# Side-chain replacements in a minibinder against an Aquificales hemerythrin family protein

The target was a hemerythrin family protein from Aquificales, or possibly one domain of it.

Target sequence: MIEFGSELILGIENIDKEHRTLVDMLNHTYKLLKTSDAKDKDKIAEINEFFIGNLIAYVELHLNNEEEFMKSIEYPELSSHKLVHGIFRSEIYNLLPYVERGDPKGYRQALSLSWGWLYNHIARTDKKYAVWAKKHIKF

Starting binder sequence: MSYIYLSKEELKKIKESIEKEAEEKLKEIEKDFKEIKESGLSEEDKDILKDLKLKEAIEFYASFSEYEGNPEVIRIQSEQLEKILDKLEKI

Co-folded model of the target and the binder:
């Protein structure tokens, strides 16, 4: 089980819960990959169902919720933040055919993309709107 | 974060920097995994230490994150982290 520390906490309750859920889903995907065999079709089907039916869907929900939050606080860099979200969406969607085929390399690539990007995005890019919100919402 | 346009030369330099630092990090991680494997620790404690090293690797690759607006840099970072995941599956 991999934990990401307090550097991922923004101080925005709903967003923080979603980020923790994403980390839990990534850890679950990693656990499934550690126990998988490329020839075990039942395990591959389990990973595919979880990854496509749960993780990807939740990422979409989360990115949309984050954009709505930034809109609600009138965050001035919303448009550029959405562009970065769009780039990530495109990269993960390019991997979906490999995931749907049950290709273990595709799952490893999707996991590494998601962890690397999401960790950085939360720790650095999301932090910017959280800092901005603290300065402007108190009044 | 704005989308970042990078020239071919800038991308080459960034790729070389990421790959060099990734090679050094991978050697460090392999050394640490060997020490964990050869330790007298329980299998549960070994798994905990392996997961901590994976977290360290993820945090290391996130340090190149200023280029998250460039899809080629994202791909390079993802490819290097995938190599570490491959090593973890073999241990």
């Amino acid at each position: 089980m991999i934990e990401f520390g307090s550097e991922l906490i923004l101080g925005i309750e709903n967003i923080d819960k979603e980020h923790r859920t994403l980390v839990d889903m990534l850890n679950h995907t990693y656990k499934l990959l550690k126990t998988s065999d490329a020839k075990d079709k039942d395990k591959i089907a389990e990973i595919n169902e979880f990854f496509i039916g749960n993780l990807i869907a939740y990422v979409e929900l989360h990115l949309n919720n984050e954009e709505e939050f930034m809109k609600s606080i009138e965050y001035p860099e919303l448009s550029s933040h959405k562009l970065v979200h769009g780039i990530f969406r495109s990269e993960i969607y390019n991997l979906l055919p490999y995931v749907e085929r049950g290709d273990p390399k595709g799952y490893r690539q999707a996991l590494s993309l998601s962890w690397g990007w999401l960790y950085n995005h939360i720790a650095r890019t999301d932090k910017k709107y959280a800092v901005w919100a603290k300065k402007h919402i108190k009044f | 974060m704005s989308y970042i346009y990078l020239s071919k030369e800038e991308l080459k330099k960034i790729k070389e920097s990421i790959e060099k630092e990734a090679e050094e990090k991978l050697k460090e991680i392999e050394k640490d995994f060997k020490e964990i494997k050869e330790s007298g620790l329980s299998e549960e404690d070994k798994d905990i230490l392996k997961d901590l090293k994976l977290k360290e690797a993820i945090e290391f690759y996130a340090s190149f994150s200023e280029y998250e607006g460039n899809p080629e840099v994202i791909r390079i970072q993802s490819e290097q982290l995938e190599k570490i995941l491959d090593k973890l599956e073999k241990i």

All structures and binding outcomes here were computed predictions, not laboratory measurements.

## I58M

I58M was predicted to be unfavorable for binding. In the starting design, I58 on binder helix 2 rested against target F4, W115 and Y119, whereas the mutant could not be placed reliably on the target. A flexible, unbranched methionine may have suited this aromatic patch less well than isoleucine. The starting design remained the parent sequence, the best design so far and the basis for the next mutant.

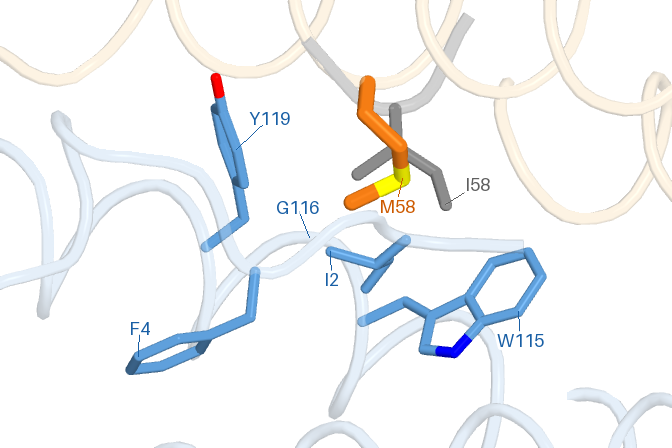
I58M near target F4, W115 and Y119, with the old side chain gray, the new one orange and target residues blue. In every panel, a dashed line is a polar contact in that particular model; only those that persist from model to model count as bonds in the text.

## S2N+E59S+L88D

With S2N+E59S+L88D, binding would probably be compromised, and the parent sequence was kept. Binder E59 on helix 2 had hydrogen-bonded to target Y119, despite lying near the like-charged target E7. Binder L88 on helix 3 had touched target Y30, while binder loop residue S2 had no steady partner. The mutant's pose was uncertain, but losing both tyrosine contacts may have outweighed any relief of repulsion.

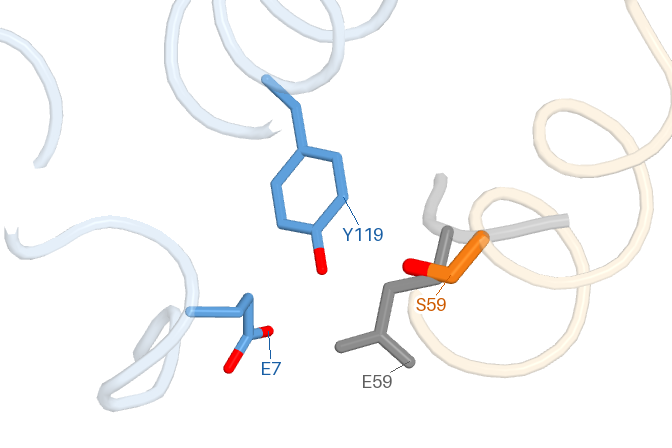
E59S overlaid on the parent pose, beside target E7 and Y119.

## D51S+I58A

The model indicated that D51S+I58A weakened the interface, so the pair was dropped. On binder helix 2, D51 had hydrogen-bonded to the backbone of target M1 and leaned on target I2. No dependable complex emerged for the mutant. Alanine plausibly left I58's aromatic patch underfilled, although the two replacements were not separated.

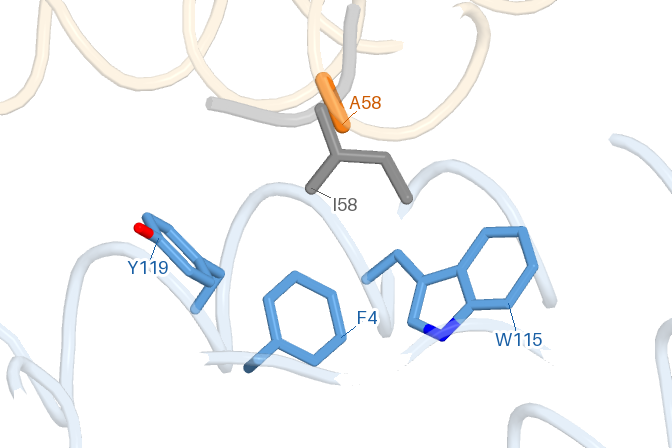
I58A overlaid on the parent pose, with target F4, W115 and Y119.

## A62G

A62G was computed to be favorable for binding and entered the parent sequence. Binder A62 on helix 2 had sat against target Y119 and N120, while glycine only grazed target N120 and R124. These lighter contacts did not explain the gain, though removing the methyl group may have let the helix settle more comfortably.

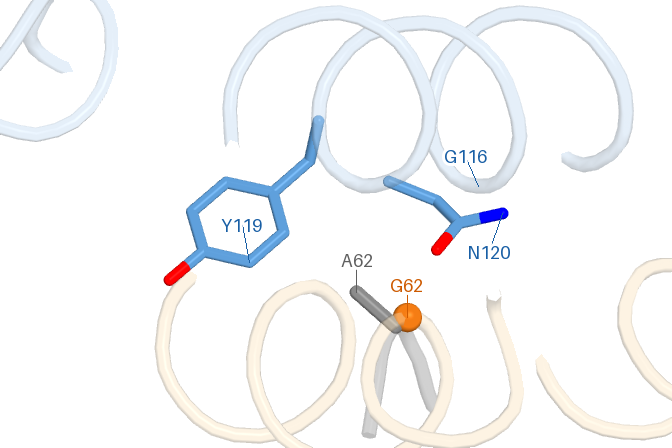
A62G beside target G116, Y119 and N120.

## L85Y+L88V+E89D

If L85Y+L88V+E89D were made, binding would be expected to suffer, and the set was not retained. Along binder helix 3, L85 had nestled among target Y30, L111, S112 and W115, binder L88 had brushed target Y30, and binder E89 had formed a salt bridge with target R108. The mutant had no trustworthy placement. Tyrosine may have been too bulky at position 85, but it was not tested alone.

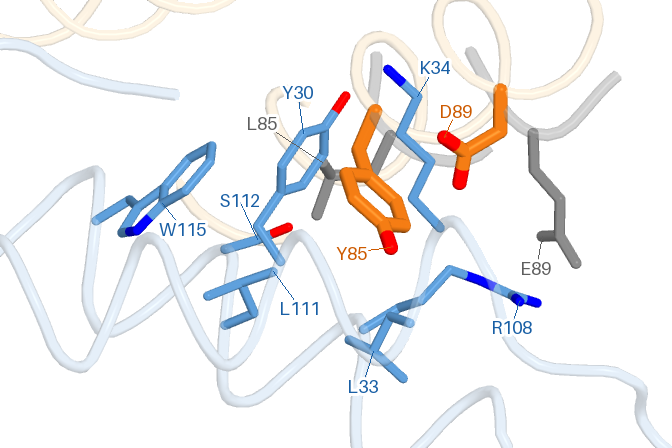
L85Y and E89D near target Y30, R108, L111 and W115.

## K55H

According to the model, K55H greatly weakened the interface, so lysine stayed. Binder K55 on helix 2 had lain against target I2 and formed a salt bridge with target E7. The mutant's binding mode was unresolved. Histidine, being shorter and mostly uncharged, probably could not reproduce that pairing.

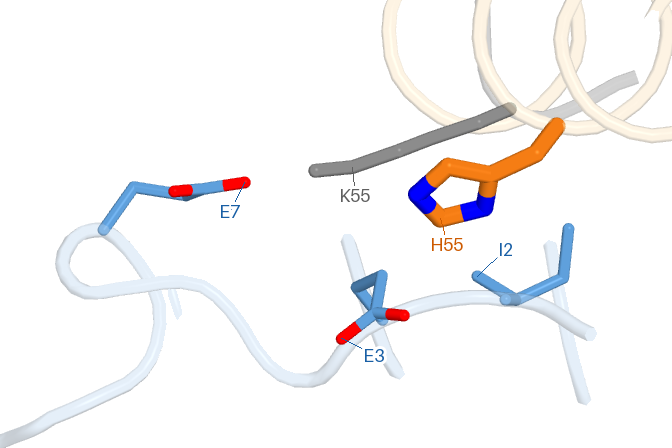
K55H overlaid on the parent pose, near target I2, E3 and E7.

## Y61W+L85M

The prediction for Y61W+L85M was favorable, and both replacements were carried forward. Binder Y61 on helix 2 had lacked a steady contact, while tryptophan just reached target N120. Binder M85 kept leucine's contacts with target Y30, L111 and S112 but not W115. Such modest changes neither explained the improvement nor showed which replacement produced it.

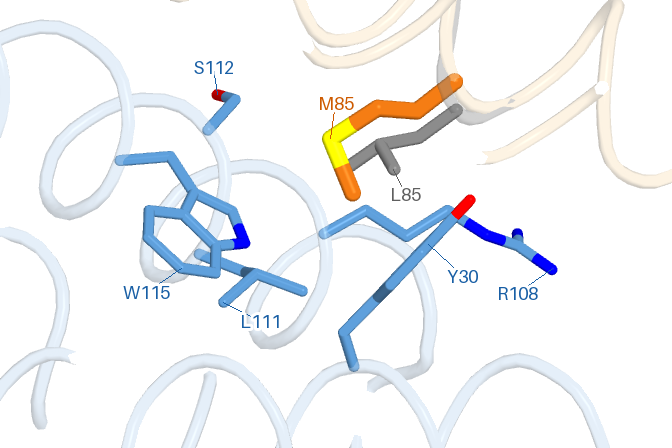
L85M among target Y30, L111, S112 and W115.

## D51G+E82R

With D51G+E82R, binding was expected to be severely compromised, and the parent sequence stood. Binder D51 had hydrogen-bonded to the target M1 backbone and paired with target K34, while E82 on binder helix 3 had rested on target R108 and Q109. The mutant found no convincing pose. Glycine could have cost the salt bridge and loosened the helix, and the new arginine may have been repelled by target R108.

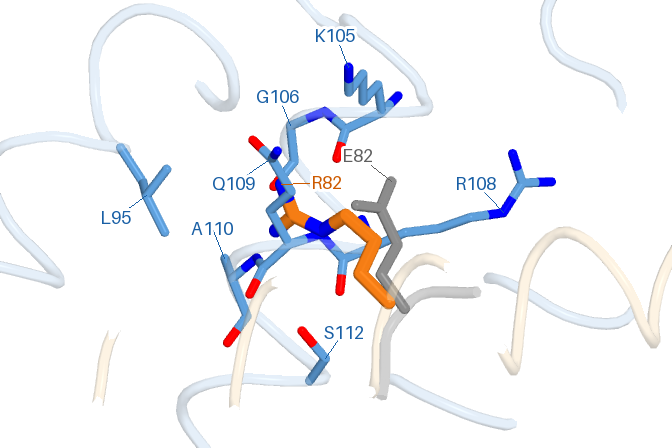
E82R overlaid on the parent pose, near target K105, R108 and Q109.

## E68A+E82K+E89S

The model gave E68A+E82K+E89S a much weaker interface, and the set was discarded. Binder loop residue E68 had touched target V84 and hydrogen-bonded with target W117, H121 and T125, while binder E82 and E89 had both engaged target R108. No reliable arrangement was found. Removing these acids probably disrupted both the loop's polar network and the charge match around target R108.

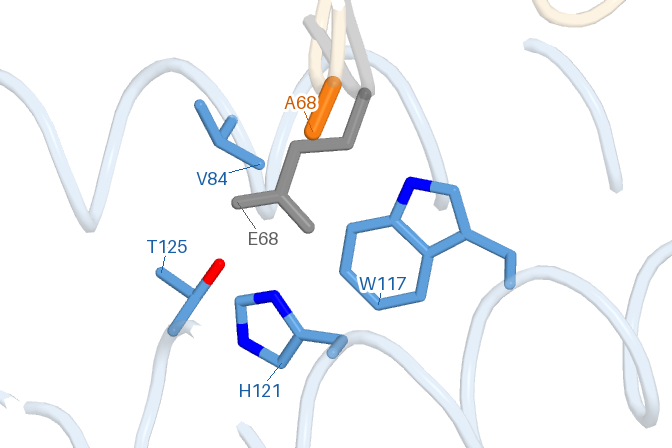
E68A overlaid on the parent pose, with target V84, W117, H121 and T125.

## E82D

E82D alone was unfavorable for predicted binding, so glutamate was kept. Aspartate still touched target R108 but no longer reached Q109. Binder S78 also lost its hydrogen bonds with target Q109 and S112, although binder L54 and M85 gained contact with target W115. Since the charge was unchanged, reach appeared to matter in this parent sequence.

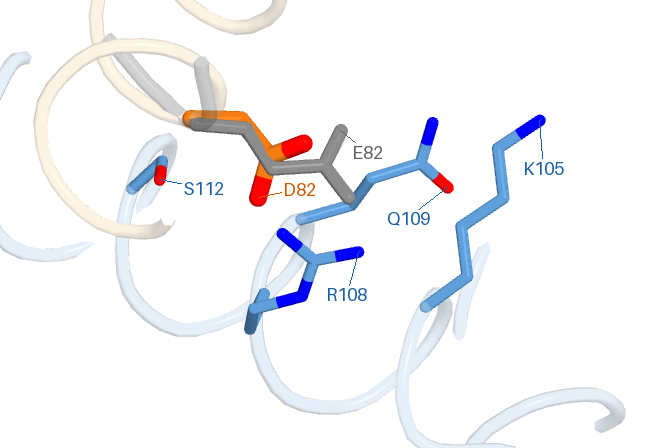
E82D beside target R108, Q109 and S112.

## W61K+I74F+L81N

If W61K+I74F+L81N were made, binding would be expected to fall sharply, and none was adopted. Binder W61 had skimmed target N120. On binder helix 3, I74 had met target W117 and L81 had met target S112. The mutant could not be positioned with confidence. Crowding by phenylalanine and loss of nonpolar surface at the other two positions were both possible causes.

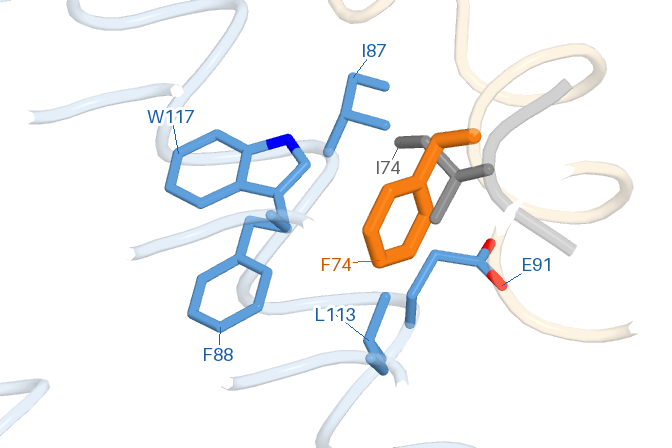
I74F overlaid on the parent pose, near target I87, E91 and W117.

## I4R+K25I+L54F

The model indicated that I4R+K25I+L54F strengthened the interface, and this mutant became the parent sequence. On binder helix 2, L54 had touched target Y30, whereas F54 lay against target I2 and W115. Binder loop position 4 gave up its contact with target L83, and position 25 on helix 1 had no steady partner before or after. Elsewhere, binder M85 gained target R108 and binder I58 lost target I2. Aromatic packing by F54 was a plausible source of the benefit, but it was not isolated.

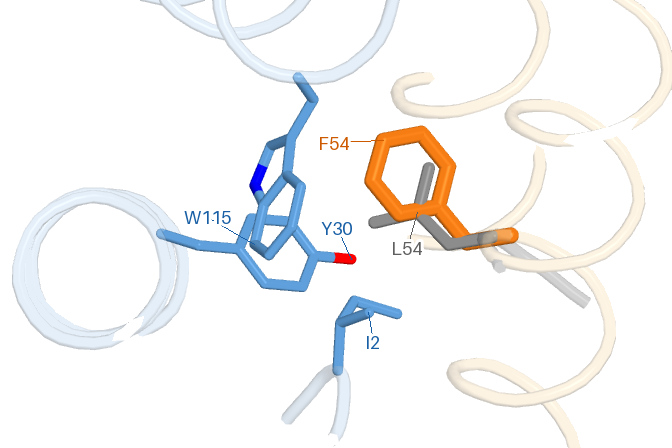
L54F with target I2, Y30 and W115.

## Y3F+L81Q+E82T

With Y3F+L81Q+E82T, predicted binding was compromised, and the parent sequence was retained. Binder loop residue F3 added target I87 to the existing L83 contact, and binder Q81 stayed on target S112. Binder T82 gained a hydrogen bond to target S112 but lost Q109. Binder W61 also left target L113, G116 and W117, which it had covered in the parent sequence. These losses may have outweighed new hydrogen bonds from binder E59 and G62.

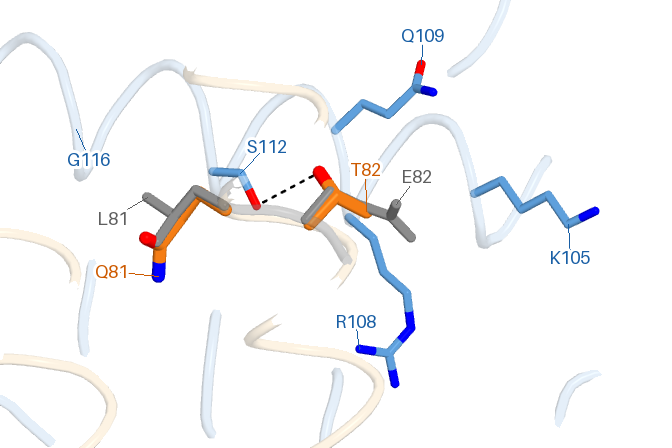
E82T and L81Q near target R108, Q109 and S112.

## S63K+E89D

S63K+E89D would probably leave binding about untouched, according to the prediction, and was not carried forward. Binder position 63 on helix 2 lost a glancing contact with target R124, while binder D89 preserved the salt bridge to target R108. Binder G62 gained a backbone hydrogen bond to target N120 as binder M85 lost target L111 and S112. Either acid seemed adequate at position 89.

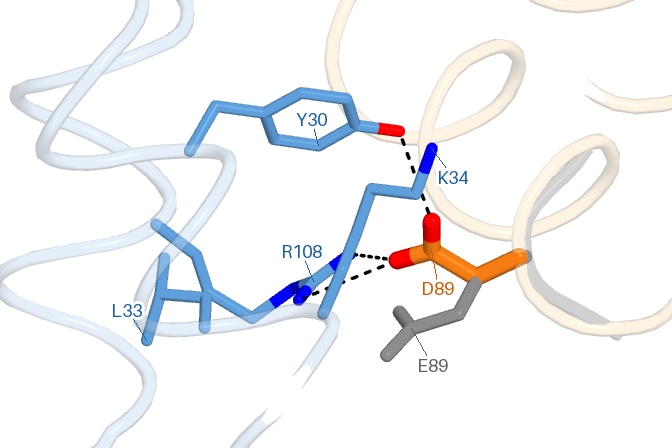
E89D near target Y30, K34 and R108.

## E68Y

In the model, E68Y weakened the interface greatly, so glutamate stayed. Tyrosine lay against target W117 and N120 and hydrogen-bonded to the target G116 backbone, but it gave up glutamate's bonds with target W117, H121 and T125. Binder W61 again lost target L113, G116 and W117. The large neutral ring apparently could not substitute for the carboxylate and disturbed the packing nearby.

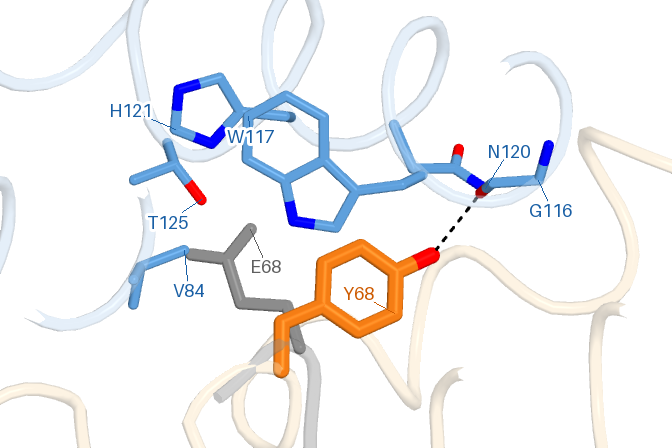
E68Y among target G116, W117, N120, H121 and T125.

## I58H

I58H was predicted to be strongly unfavorable and was dropped. Histidine kept target Y119 and gained target I2, but lost target W115 and the backbone hydrogen bond to target N120. Binder K55 also lost target I2 and its salt bridge with target E7. A polar ring seemed poorly matched to this hydrophobic site.

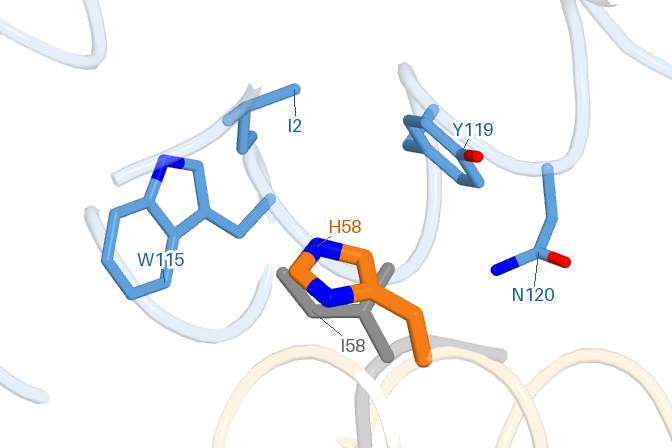
I58H beside target I2, W115, Y119 and N120.

## D51E+I74V+M85T

If D51E+I74V+M85T were made, binding would be expected to be badly compromised, so the parent sequence held. Binder E51 kept target M1 but lost the salt bridge to target K34, which binder D47 took up. Binder V74 touched target I87 instead of E91 and W117. Binder T85 hydrogen-bonded to target S112 but lacked methionine's packing against target R108, L111 and S112. The two smaller side chains may have left helix 3 poorly seated.

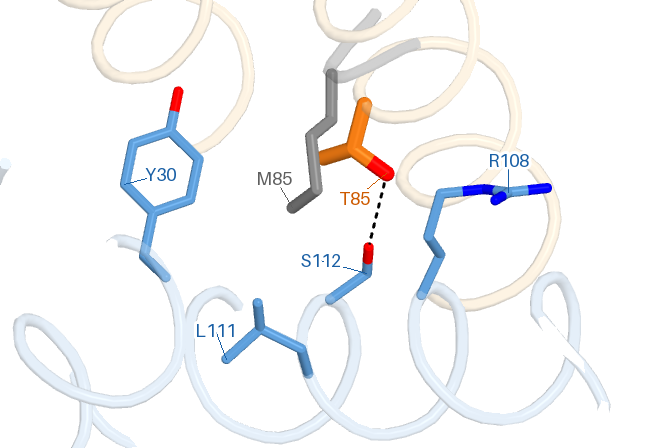
M85T near target R108, L111 and S112.

## I58L+E82D+E89D

The model suggested that I58L+E82D+E89D left the interface about as strong as before, and the parent sequence was unchanged. Binder L58 preserved isoleucine's contacts and added target I2. Binder D82 lost target Q109 but formed a salt bridge with target R108, while binder D89 kept its own bridge and hydrogen-bonded to target Y30. E82D had been unfavorable alone, so its companions or the newer parent sequence may have compensated.

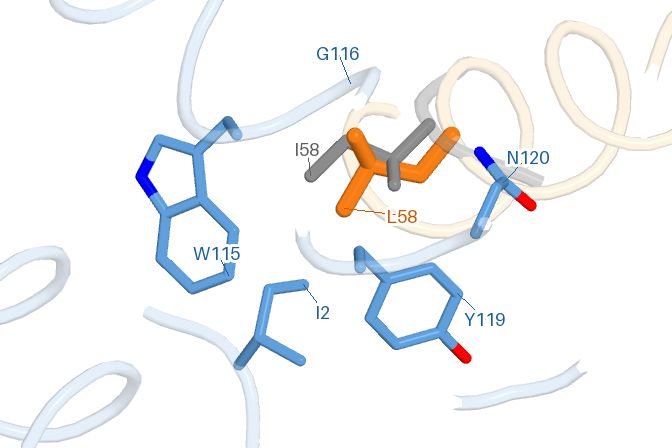
I58L with target I2, W115, Y119 and N120.

## E28K+I58L+E89D

E28K+I58L+E89D had essentially no effect on predicted binding and was not adopted. Position 28 on binder helix 1 made no steady target contact with either charge. Binder L58 again held target W115 and Y119 and added I2, and binder D89 again engaged target R108 and Y30. Binder W61 lost target L113 and binder M85 lost target R108, with no evident net cost. Both conservative replacements appeared to be tolerated.

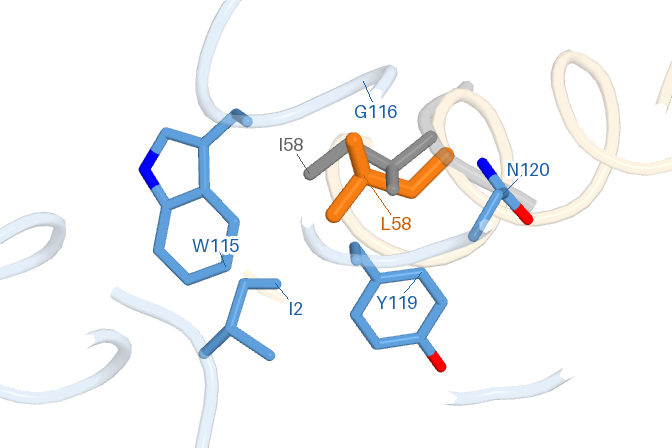
I58L near target I2, W115, G116 and Y119.

## I4R+K25I+L54F+Y61W+A62G+L85M

The best design overall combined A62G, Y61W+L85M and I4R+K25I+L54F. It was predicted to bind far better than the starting design, and its interface was modelled with confidence.

Final binder sequence: MSYRYLSKEELKKIKESIEKEAEEILKEIEKDFKEIKESGLSEEDKDILKDLKFKEAIEFWGSFSEYEGNPEVIRIQSEQLEKIMDKLEKI

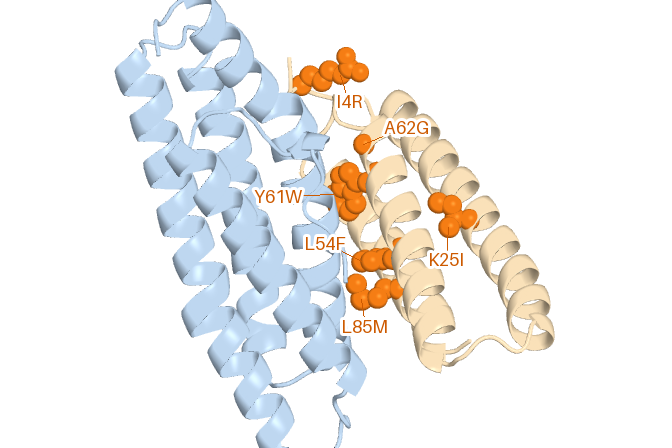
The whole final complex, with the target pale blue, the binder pale orange and side chains that differ from the start as orange spheres.

## What the predictions favored for this target

On binder helix 2, the predictions favored hydrophobic coverage of target I2, W115 and Y119. Binder position 58 suited a branched aliphatic residue, isoleucine or apparently leucine, while methionine and histidine fared worse. Glycine was preferred to alanine at 62. The best design also placed binder F54 on target I2 and W115, and binder W61 across target L113, G116, W117 and N120, although both arrived with other replacements.

Around this core, the predictions favored matched polar partners. The clearest were binder K55 opposite target E7, and binder E68 bonded to target H121 and T125. Binder D51 paired with target K34, and either acid at binder position 89 served target R108. Glutamate was the safest residue at binder position 82, with aspartate tolerated in only one combination. Along helix 3, binder I74, L81 and M85 supplied nonpolar packing, and binder S78 hydrogen-bonded to the target backbone.

The predictions argued against histidine at binder position 55 or 58 and tyrosine at 68. With less certainty, because the evidence came from combined replacements, they also disfavored positive charge facing target R108, replacing binder D51, resizing binder I74, polar amides at binder position 81, and tyrosine or threonine at 85.